Varying an antibody against an exonuclease domain-containing protein

The target was an exonuclease domain-containing protein: MDRRATVGGHAGLLNVIDLEATCWDGQPPPGEVSEIVEIGLAVVDLDARERVGRHRILVRPTRSRVSAFCTELTGITQAEADRGVSLARACDTLVREHGAGARPWASWGDYDRKQFVRQCAADGVPYPFGHPAERAHTNAKAVFTEAHGLRRRPGMAQALEIAGLPLAGRHHRGVDDAWNIAALVLRLADRDAWPGSC

The starting antibody Fv, with its heavy chain (HC) and light chain (LC) each numbered sequentially, was: VH: EVQLVQSGAEVKKPGESLKISCKGSGYDDDNYWIAWVRQMPGKGLEWMGMIKMLNLVIRYSPSFQGQVTISADKSITTAYLQWSSLKASDTAMYYCARVYFSSYLFEQYWGQGTLVTVSS VL: DIVMTQTPLSSPVTLGQPASISCRSSQSLLLYRGYNRLSWLQQRPGQPPRLLIYKASDRASGVPDRFSGSGAGTDFTLKISRVEAEDVGVYYCMQSNPFRLTFGGGTKVEIK

Co-folded model of the target and the binder:
């Protein structure tokens, strides 16, 4: 008898996402705007209480270049970004391979949701998550803050310390950050503090 | 536990050379910077430059470019700050700091300081 | 060429009362993820600097909750809710990025 066996069932799967984007020491050059270059995805099984998937999607920017500042901060080179897929294909992958259109998702704060909204609109790419955008998305930072009675919303690294969890990876990659955020989500689910976890 | 231990205080005369050190311990990755910071007597903090331990890339503050040499020996996890010819105006406390830049982790650990006194 | 301006230069405070320190940057410190590249350091008399706050508002490990940071973009504030004798020292704001560090001029907190 396996209480965690959900093969063929619809377990409470959650997409945890963290983005990296083109960025600069100061303002972008004329005509350039910040664009997604990496989507880090950790898939959480809320019923089994484990992280069950870890995925990285490189996205090719079309209206910006990867600056030296961006490479130092994110670890992503122009050459890597050039091998990325289009935003449209990245969003299609999220929908077709990871159920983004119906599966709930979370990030640490609202930046990732807002960046998807802005960039999908600007590029004419269908937004890949459920609608309305606010209802499909959970701000894990806000949930963590309330669950711990904190006066201010902590960054992910401070939250890991508060939760007594290690920081996995220091490469400043979206997939490592998504993985760490997923661990925080699981800790919240263990406390019955994650929305819908009961 | 992360620790930065700097070399001991120095008393020097103008024109002499000097190399001071900052030895790190307590961590296994080298994807961080060691910054050098000057504090003149009674004054604030001034960034002099920094070196990335992973690839030994050096960034100098414009005010200190050509005035000092920053270097490192990765095999002993040690960064250096060096003058070829000291001036009396180099009398100051010199700190090293480990700085890690990321979206989520900002670790900053400081050495105890090295007092350099330059007088005739 | 980022300039960091702190006010006041000196903050004499009665023990147990709050202190507030301002820092202004000549350019926005907001990064693409919506956080600010602003840190606060404490330097007690005779000691090296110590990190108090990073990302404008996140307390470093071991920092008491009487220290709080706030602000965004170009304007930032460090508050000490109840000043204790051990809080005497000089406080610096600092911006940091992979190319350079920039310090504010410092604010001396002392017990009057």
């Amino acid at each position: 008898m396996d209480r965690r066996a959900t093969v063929g069932g619809h377990a409470g799967l959650l997409n945890v996402i963290d983005l990296e984007a083109t960025c600069w020491d100061g303002q972008p050059p004329p005509g350039e705007v910040s664009e997604i270059v990496e989507i880090g995805l950790a898939v959480v099984d809320l019923d089994a209480r484990e992280r069950v998937g870890r995925h990285r999607i490189l996205v090719r920017p079309t209206r910006s270049r990867v600056s030296a500042f961006c490479t130092e901060l994110t670890g992503i080179t122009q050459a890597e970004a050039d091998r990325g897929v289009s935003l449209a294909r990245a969003c299609d992958t999220l929908v077709r391979e990871h159920g983004a259109g119906a599966r709930p998702w979370a990030s640490w704060g609202d930046y990732d949701r807002k960046q998807f909204v802005r960039q999908c609109a600007a590029d004419g790419v269908p937004y890949p998550f459920g609608h309305p955008a606010e209802r499909a998305h959970t701000n894990a930072k806000a949930v963590f803050t309330e669950a711990h009675g904190l006066r201010r919303r902590p960054g992910m690294a401070q939250a890991l310390e508060i939760a007594g969890l290690p920081l996995a990876g220091r490469h400043h990659r979206g997939v490592d950050d998504a993985w760490n955020i997923a661990a925080l989500v699981l800790r919240l689910a263990d406390r019955d503090a994650w929305p819908g976890s009961c | 536990e992360v620790q930065l231990v700097q070399s001991g205080a120095e008393v020097k005369k103008p024109g002499e050379s000097l190399k001071i050190s900052c030895k790190g311990s307590g961590y296994d990755d080298d994807n961080y910077w060691i910054a050098w910071v000057r504090q003149m007597p009674g004054k604030g903090l001034e960034w002099m430059g920094m070196i990335k331990m992973l690839n030994l890339v050096i960034r100098y503050s414009p005010s200190f470019q050509g005035q000092v040499t920053i270097s490192a020996d990765k095999s002993i996890t040690t960064a250096y700050l060096q003058w070829s010819s000291l001036k009396a105006s180099d009398t100051a406390m010199y700190y090293c700091a480990r700085v890690y830049f990321s979206s989520y982790l900002f670790e900053q650990y400081w050495g105890q300081g090295t007092l350099v006194t330059v007088s005739s | 060429d980022i300039v960091m301006t702190q006010t006041p230069l000196s903050s004499p405070v009665t023990l147990g009362q709050p202190a507030s320190i301002s820092c202004r940057s000549s350019q926005s410190l907001l990064l693409y993820r919506g956080y600010n590249r602003l840190s606060w350091l404490q330097q007690r008399p005779g000691q090296p600097p110590r990190l108090l706050i990073y990302k404008a508002s996140d307390r470093a490990s071991g920092v008491p909750d009487r220290f709080s940071g706030s602000g965004a973009g170009t304007d930032f504030t460090l508050k000490i809710s109840r000043v204790e004798a051990e809080d005497v020292g000089v406080y610096y704001c600092m911006q940091s990025n992979p190319f350079r560090l920039t310090f504010g001029g410092g604010t001396k907190v002392e017990i009057k």

All structures and binding outcomes here were predicted by computer, and none came from an assay.

HC R98->Y + HC S102->G was likely a large setback. In the parent, HC R98 sat near the like charge of target R170, and HC S102 rested against target H172. The mutant could not be placed reliably on the target. Glycine may have made CDR-H3 too flexible, but the two changes could not be separated here.

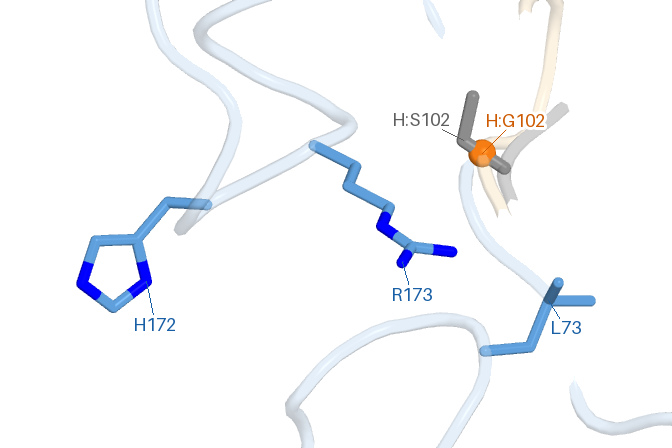
HC S102->G beside target L73, H172 and R173, with the old side chain in gray, the new in orange and the target's residues in blue. These views use one predicted model apiece and draw its polar contacts as dashes; only those that persist from model to model count as bonds in the text.

Next came HC W33->Y + LC R33->M + LC P98->R, predicted to bind far more loosely than the parent. LC R33 had formed salt bridges with target D18 and D112, LC P98 had packed against target F69 and E72, and HC W33 had grazed E72. No dependable complex emerged. Methionine cannot form salt bridges, which offered one possible reason.

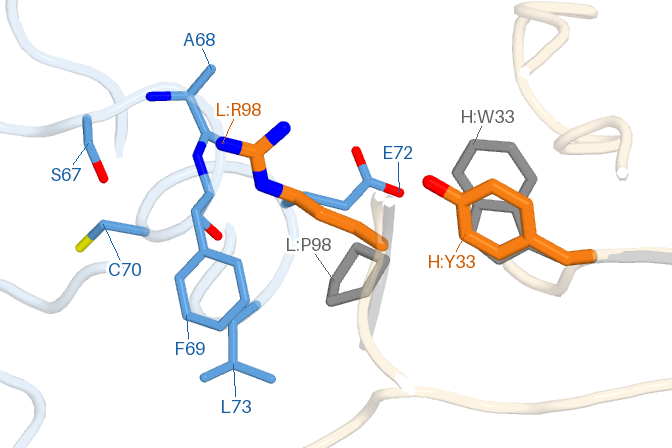
LC P98->R and HC W33->Y, overlaid on the parent's pose, near target F69, E72 and L73.

For HC S102->M + HC L105->V, predicted binding went sharply downward. These CDR-H3 residues had lain against target H172 and L167, respectively, and the mutant's position was left uncertain. Methionine may have crowded the first site, or the shorter valine may have fallen short of the second.

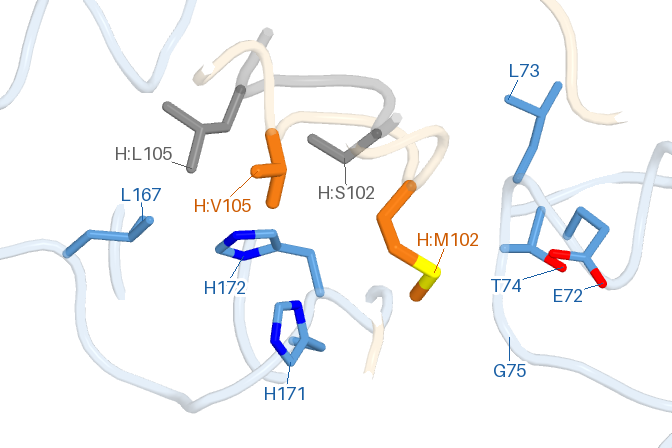
HC S102->M and HC L105->V with target L73, L167, H171 and H172.

HC Y100->W + LC Y32->H + LC P98->R greatly weakened modelled binding. HC Y100 had only brushed target R170, but LC Y32 had hydrogen-bonded to target E20 while nestling among A21, C23, L73 and Y111. Histidine might have filled that pocket poorly, and arginine might have fitted badly beside target F69. Without a trustworthy structure, neither could be singled out.

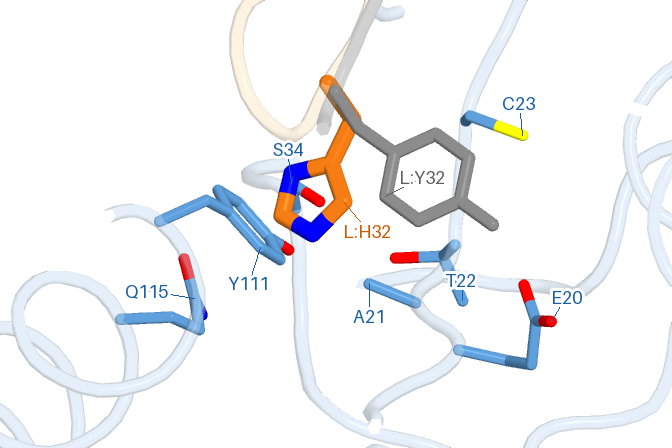
LC Y32->H, overlaid on the parent's pose, among target E20, A21, C23 and Y111.

The predicted effect of HC Y100->T on affinity was detrimental. The tyrosine's light touch on target R170 gave way to no lasting contact, and LC D58 stopped packing against target Q158. So faint a contact hardly explained the drop, and the ring may also have supported its own loop.

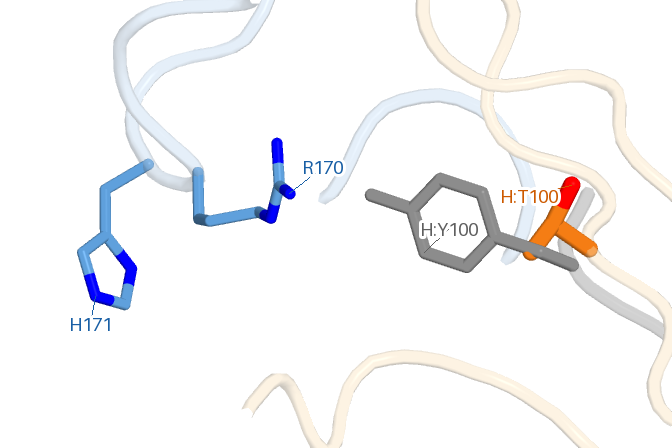
HC Y100->T next to target R170 and H171.

LC Y54->N was expected to improve binding, and this mutant became the parent. The framework tyrosine had skimmed target A157 and Q158, whereas asparagine made no consistent contact. Elsewhere, LC Q27 gained a hydrogen bond to target D25 and LC R37 settled against target F69, while LC F99 and LC R100 lost their hold on D25. Any benefit seemed indirect.

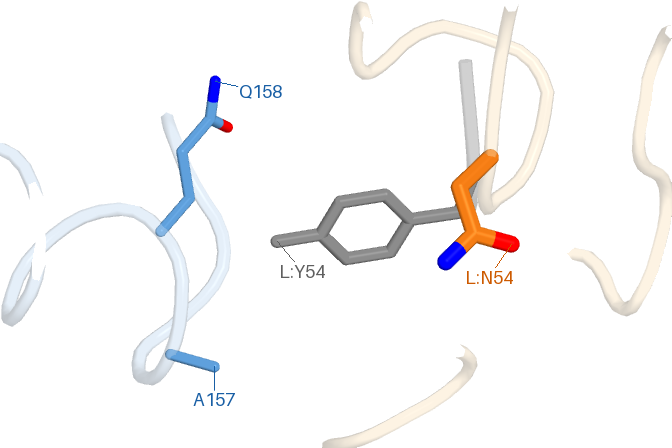
LC Y54->N beside target A157 and Q158.

HC K52->M + LC R33->E was likely a major setback. HC K52 had been paired with target E72, and LC R33 with target D18 and D112. The mutant had no convincing bound arrangement. Removing one positive charge and reversing another plausibly suited these acidic surfaces badly.

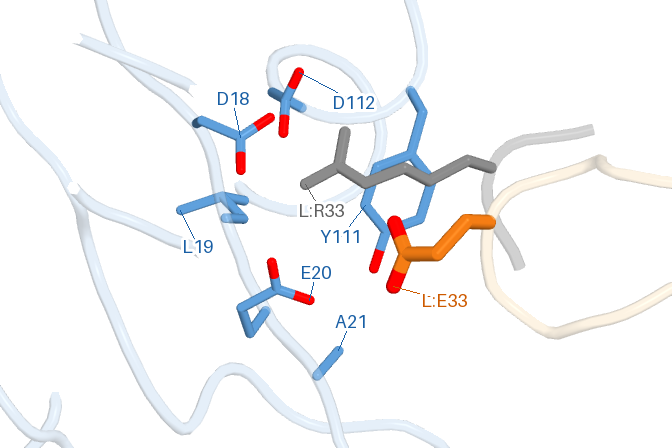
LC R33->E, overlaid on the parent's pose, facing target D18, E20 and D112.

The next mutant, HC Y104->S + LC R33->K, was predicted to bind more tightly than the parent. HC Y104 had packed against target M156 and D177, and the serine instead hydrogen-bonded to D177. LC K33 kept arginine's contacts with target D18, Y111 and the L19 backbone, but traded the D112 salt bridge for bridges to E20 and D177. The smaller serine may have let lysine reach further into this acidic cluster. HC Y100 also gained a hydrogen bond to the backbone of target R170, although HC R98 came close to that residue's like charge. Both changes were carried forward.

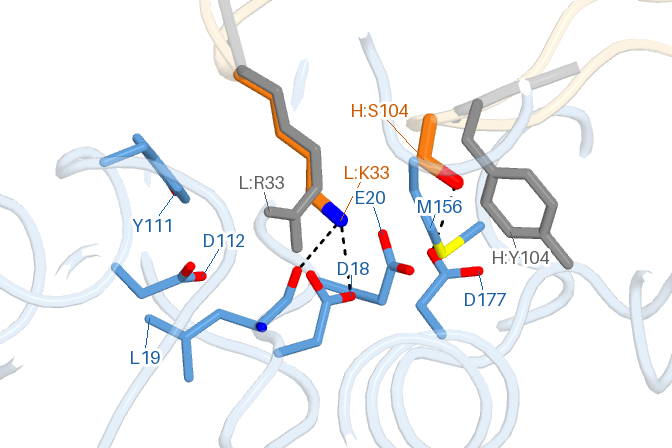
LC R33->K and HC Y104->S among target D18, E20, D112, M156 and D177.

With LC F99->M, predicted binding moved in neither direction, and the parent stayed. Methionine covered target A68 and F69 as phenylalanine had, suggesting that a nonpolar side chain could serve here without a ring.

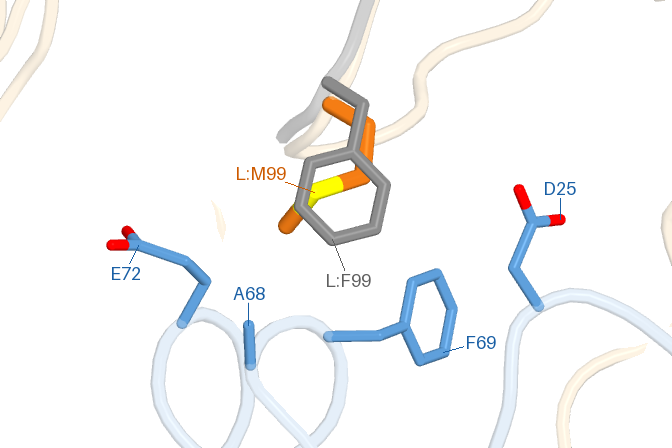
LC F99->M with target D25, A68, F69 and E72.

LC S57->D left computed binding about the same and was not kept. Serine had hydrogen-bonded to target R152, which aspartate scarcely reached despite its opposite charge. HC Y100 and HC L105 gained packing against target H171 and A157, respectively, while LC S61 lost its hydrogen bond to target E161.

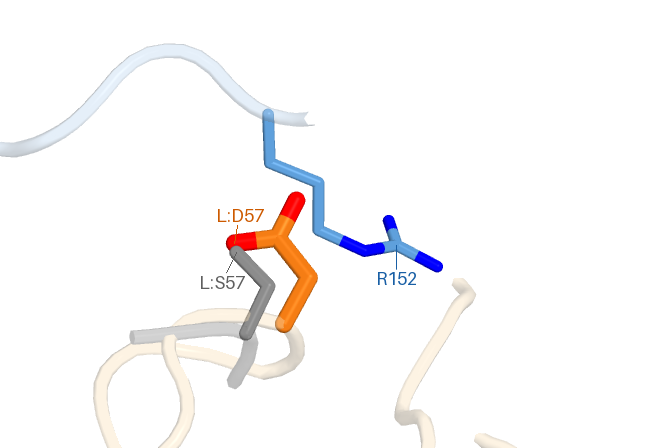
LC S57->D beside target R152.

From HC R98->Y, no real effect on affinity was expected, and the parent stood. Tyrosine removed the like-charge pairing with target R170, and HC N31 gained a hydrogen bond to that residue's backbone. However, LC R37 and LC N97 came away from target F69. The result cast suspicion on HC S102->G in the first mutant, although the parent had since changed.

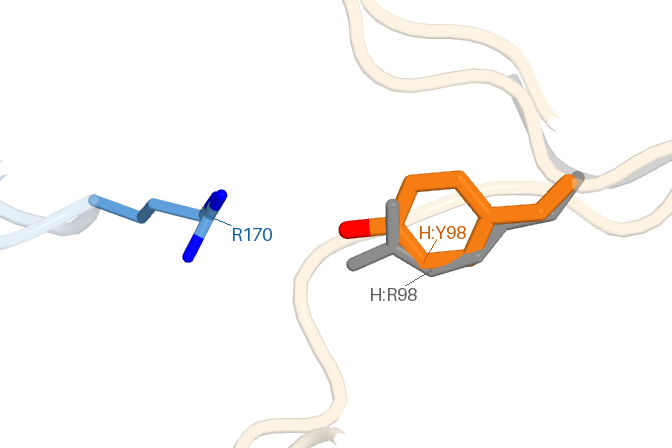
HC R98->Y next to target R170.

HC S102->V + LC D58->H + LC P98->L was expected to weaken binding severely. The old residues had leaned on target H172, on Q158, and on F69 and E72, respectively, and the new contacts could not be modelled with confidence. Every mutant that replaced LC P98 had fared badly, hinting that proline shaped CDR-L3, but each also carried other changes.

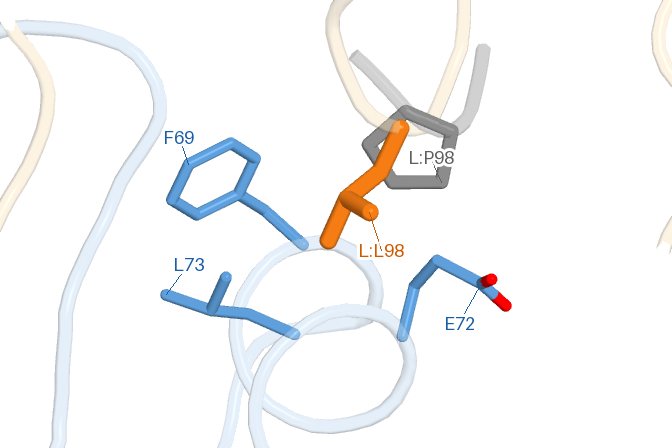
LC P98->L by target F69, E72 and L73.

HC S102->V + LC F99->H was likely a setback. Valine still lay against target H172, while histidine kept target F69 but lost A68. A polar ring may have suited this nonpolar patch less well, though valine could have contributed. The milder drop suggested that valine alone had not caused the previous collapse.

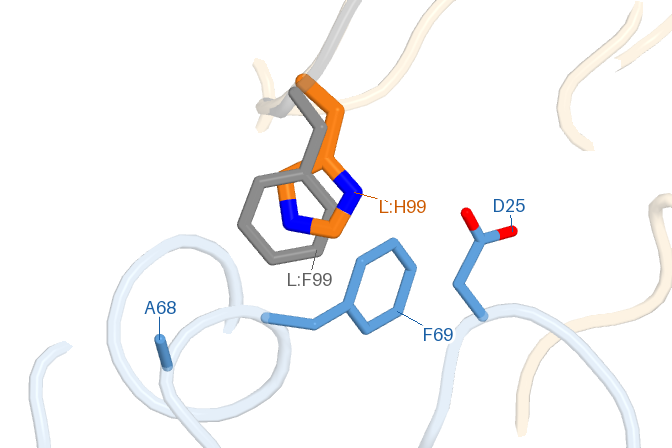
LC F99->H with target D25, A68 and F69.

Then came HC N31->S + HC L105->M + LC S57->W, predicted to bind about as tightly as the parent. HC M105 extended leucine's contact with target L167 to M156 and A157. LC W57 replaced a hydrogen bond to target R152 with packing, and HC S31 stayed peripheral. HC D29 gained a salt bridge to target R170, while LC N97 slipped off target F69. Gains and losses may have cancelled, and none of the changes was kept.

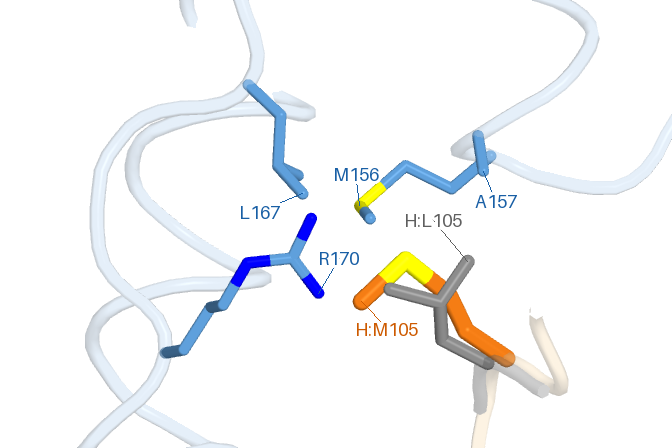
HC L105->M among target M156, A157, L167 and R170.

For HC D29->T + LC S61->G, predicted binding stayed level, so the parent remained. Threonine, like aspartate, only grazed target R170. Glycine gave up serine's hydrogen bond to target E161, which appeared to matter little.

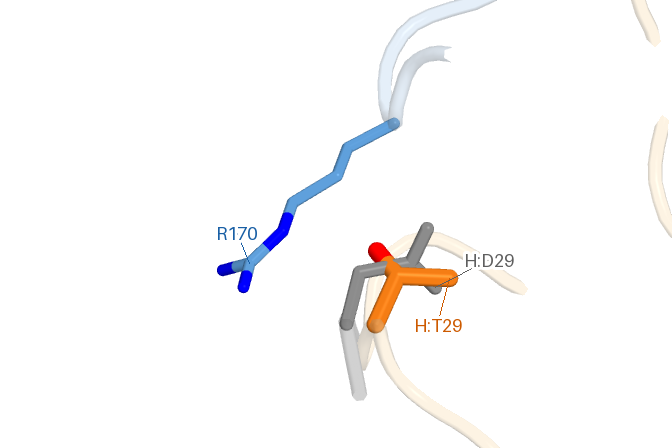
HC D29->T near target R170.

LC N97->I weakened predicted binding. Isoleucine packed against target D25 and F69 but could not supply asparagine's hydrogen bond to D25. LC R37 also lost its contacts with both, and HC Y100 lost its bond to the target R170 backbone. New contacts around target L73 and T74 apparently did not compensate.

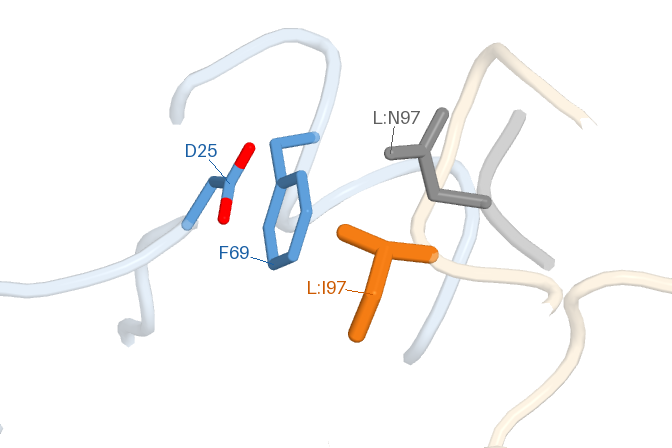
LC N97->I beside target D25 and F69.

The predicted effect of LC R37->F + LC N54->Y + LC F99->M on affinity was beneficial, and all three were kept. LC F37 gave up arginine's salt bridge to target D25 but covered L73 as well as F69. LC M99 reached target D25 in addition to A68 and F69, and the restored LC Y54 again skimmed target A157 and Q158. Nearby, LC Y32 gained target T74, while LC Q27 lost D25 and LC L31 lost L73. Better nonpolar packing around target F69 was a plausible cause, but LC R37->F was never tried alone.

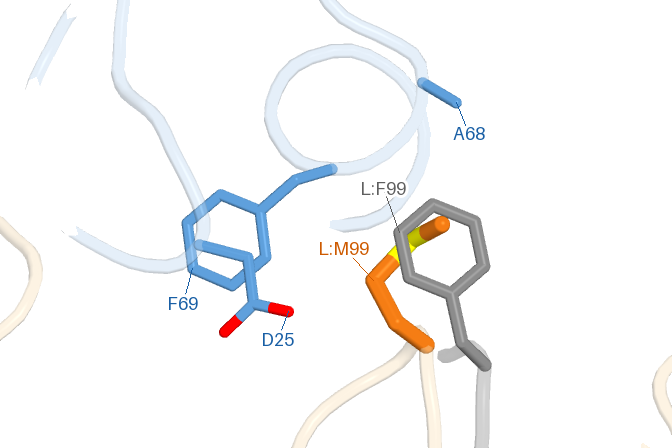
LC F99->M against target D25, A68 and F69.

This last mutant was the best overall, with a confidently modelled interface and far better predicted binding than the start. It differed from the start by HC Y104->S + LC R33->K + LC R37->F + LC F99->M: VH: EVQLVQSGAEVKKPGESLKISCKGSGYDDDNYWIAWVRQMPGKGLEWMGMIKMLNLVIRYSPSFQGQVTISADKSITTAYLQWSSLKASDTAMYYCARVYFSSSLFEQYWGQGTLVTVSS VL: DIVMTQTPLSSPVTLGQPASISCRSSQSLLLYKGYNFLSWLQQRPGQPPRLLIYKASDRASGVPDRFSGSGAGTDFTLKISRVEAEDVGVYYCMQSNPMRLTFGGGTKVEIK

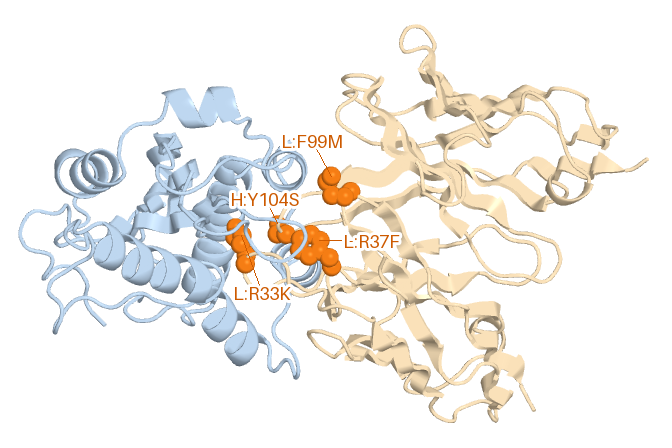
The final complex, with the target in pale blue, the binder in pale orange and the side chains that differ from the start as orange spheres.

The predictions favored a binder that met the target's acidic cluster with a positive charge and hydroxyl groups. LC K33 bridged target D18 and E20, alongside a small HC S104 bonded to target D177. LC Y32 and HC S103 both hydrogen-bonded to target E20, with the tyrosine ring filling the neighboring pocket.

Over the target's A68, F69 and L73, the predictions favored nonpolar side chains, supplied by LC L31, LC F37, LC P98 and LC M99. Polar partners lined that patch, with HC K52 and HC W33 at target E72, and LC N97 and LC R100 at target D25. Changes near target R152 and E161 made little difference.

The clearest things to avoid were shrinking HC Y100 to threonine and replacing the hydrogen-bonding LC N97 with isoleucine. Less certainly, because these changes came only in combinations, the predictions disfavored losing the positive charge at LC K33 or HC K52, putting histidine in place of LC Y32 or LC F99, and replacing HC S102 or LC P98.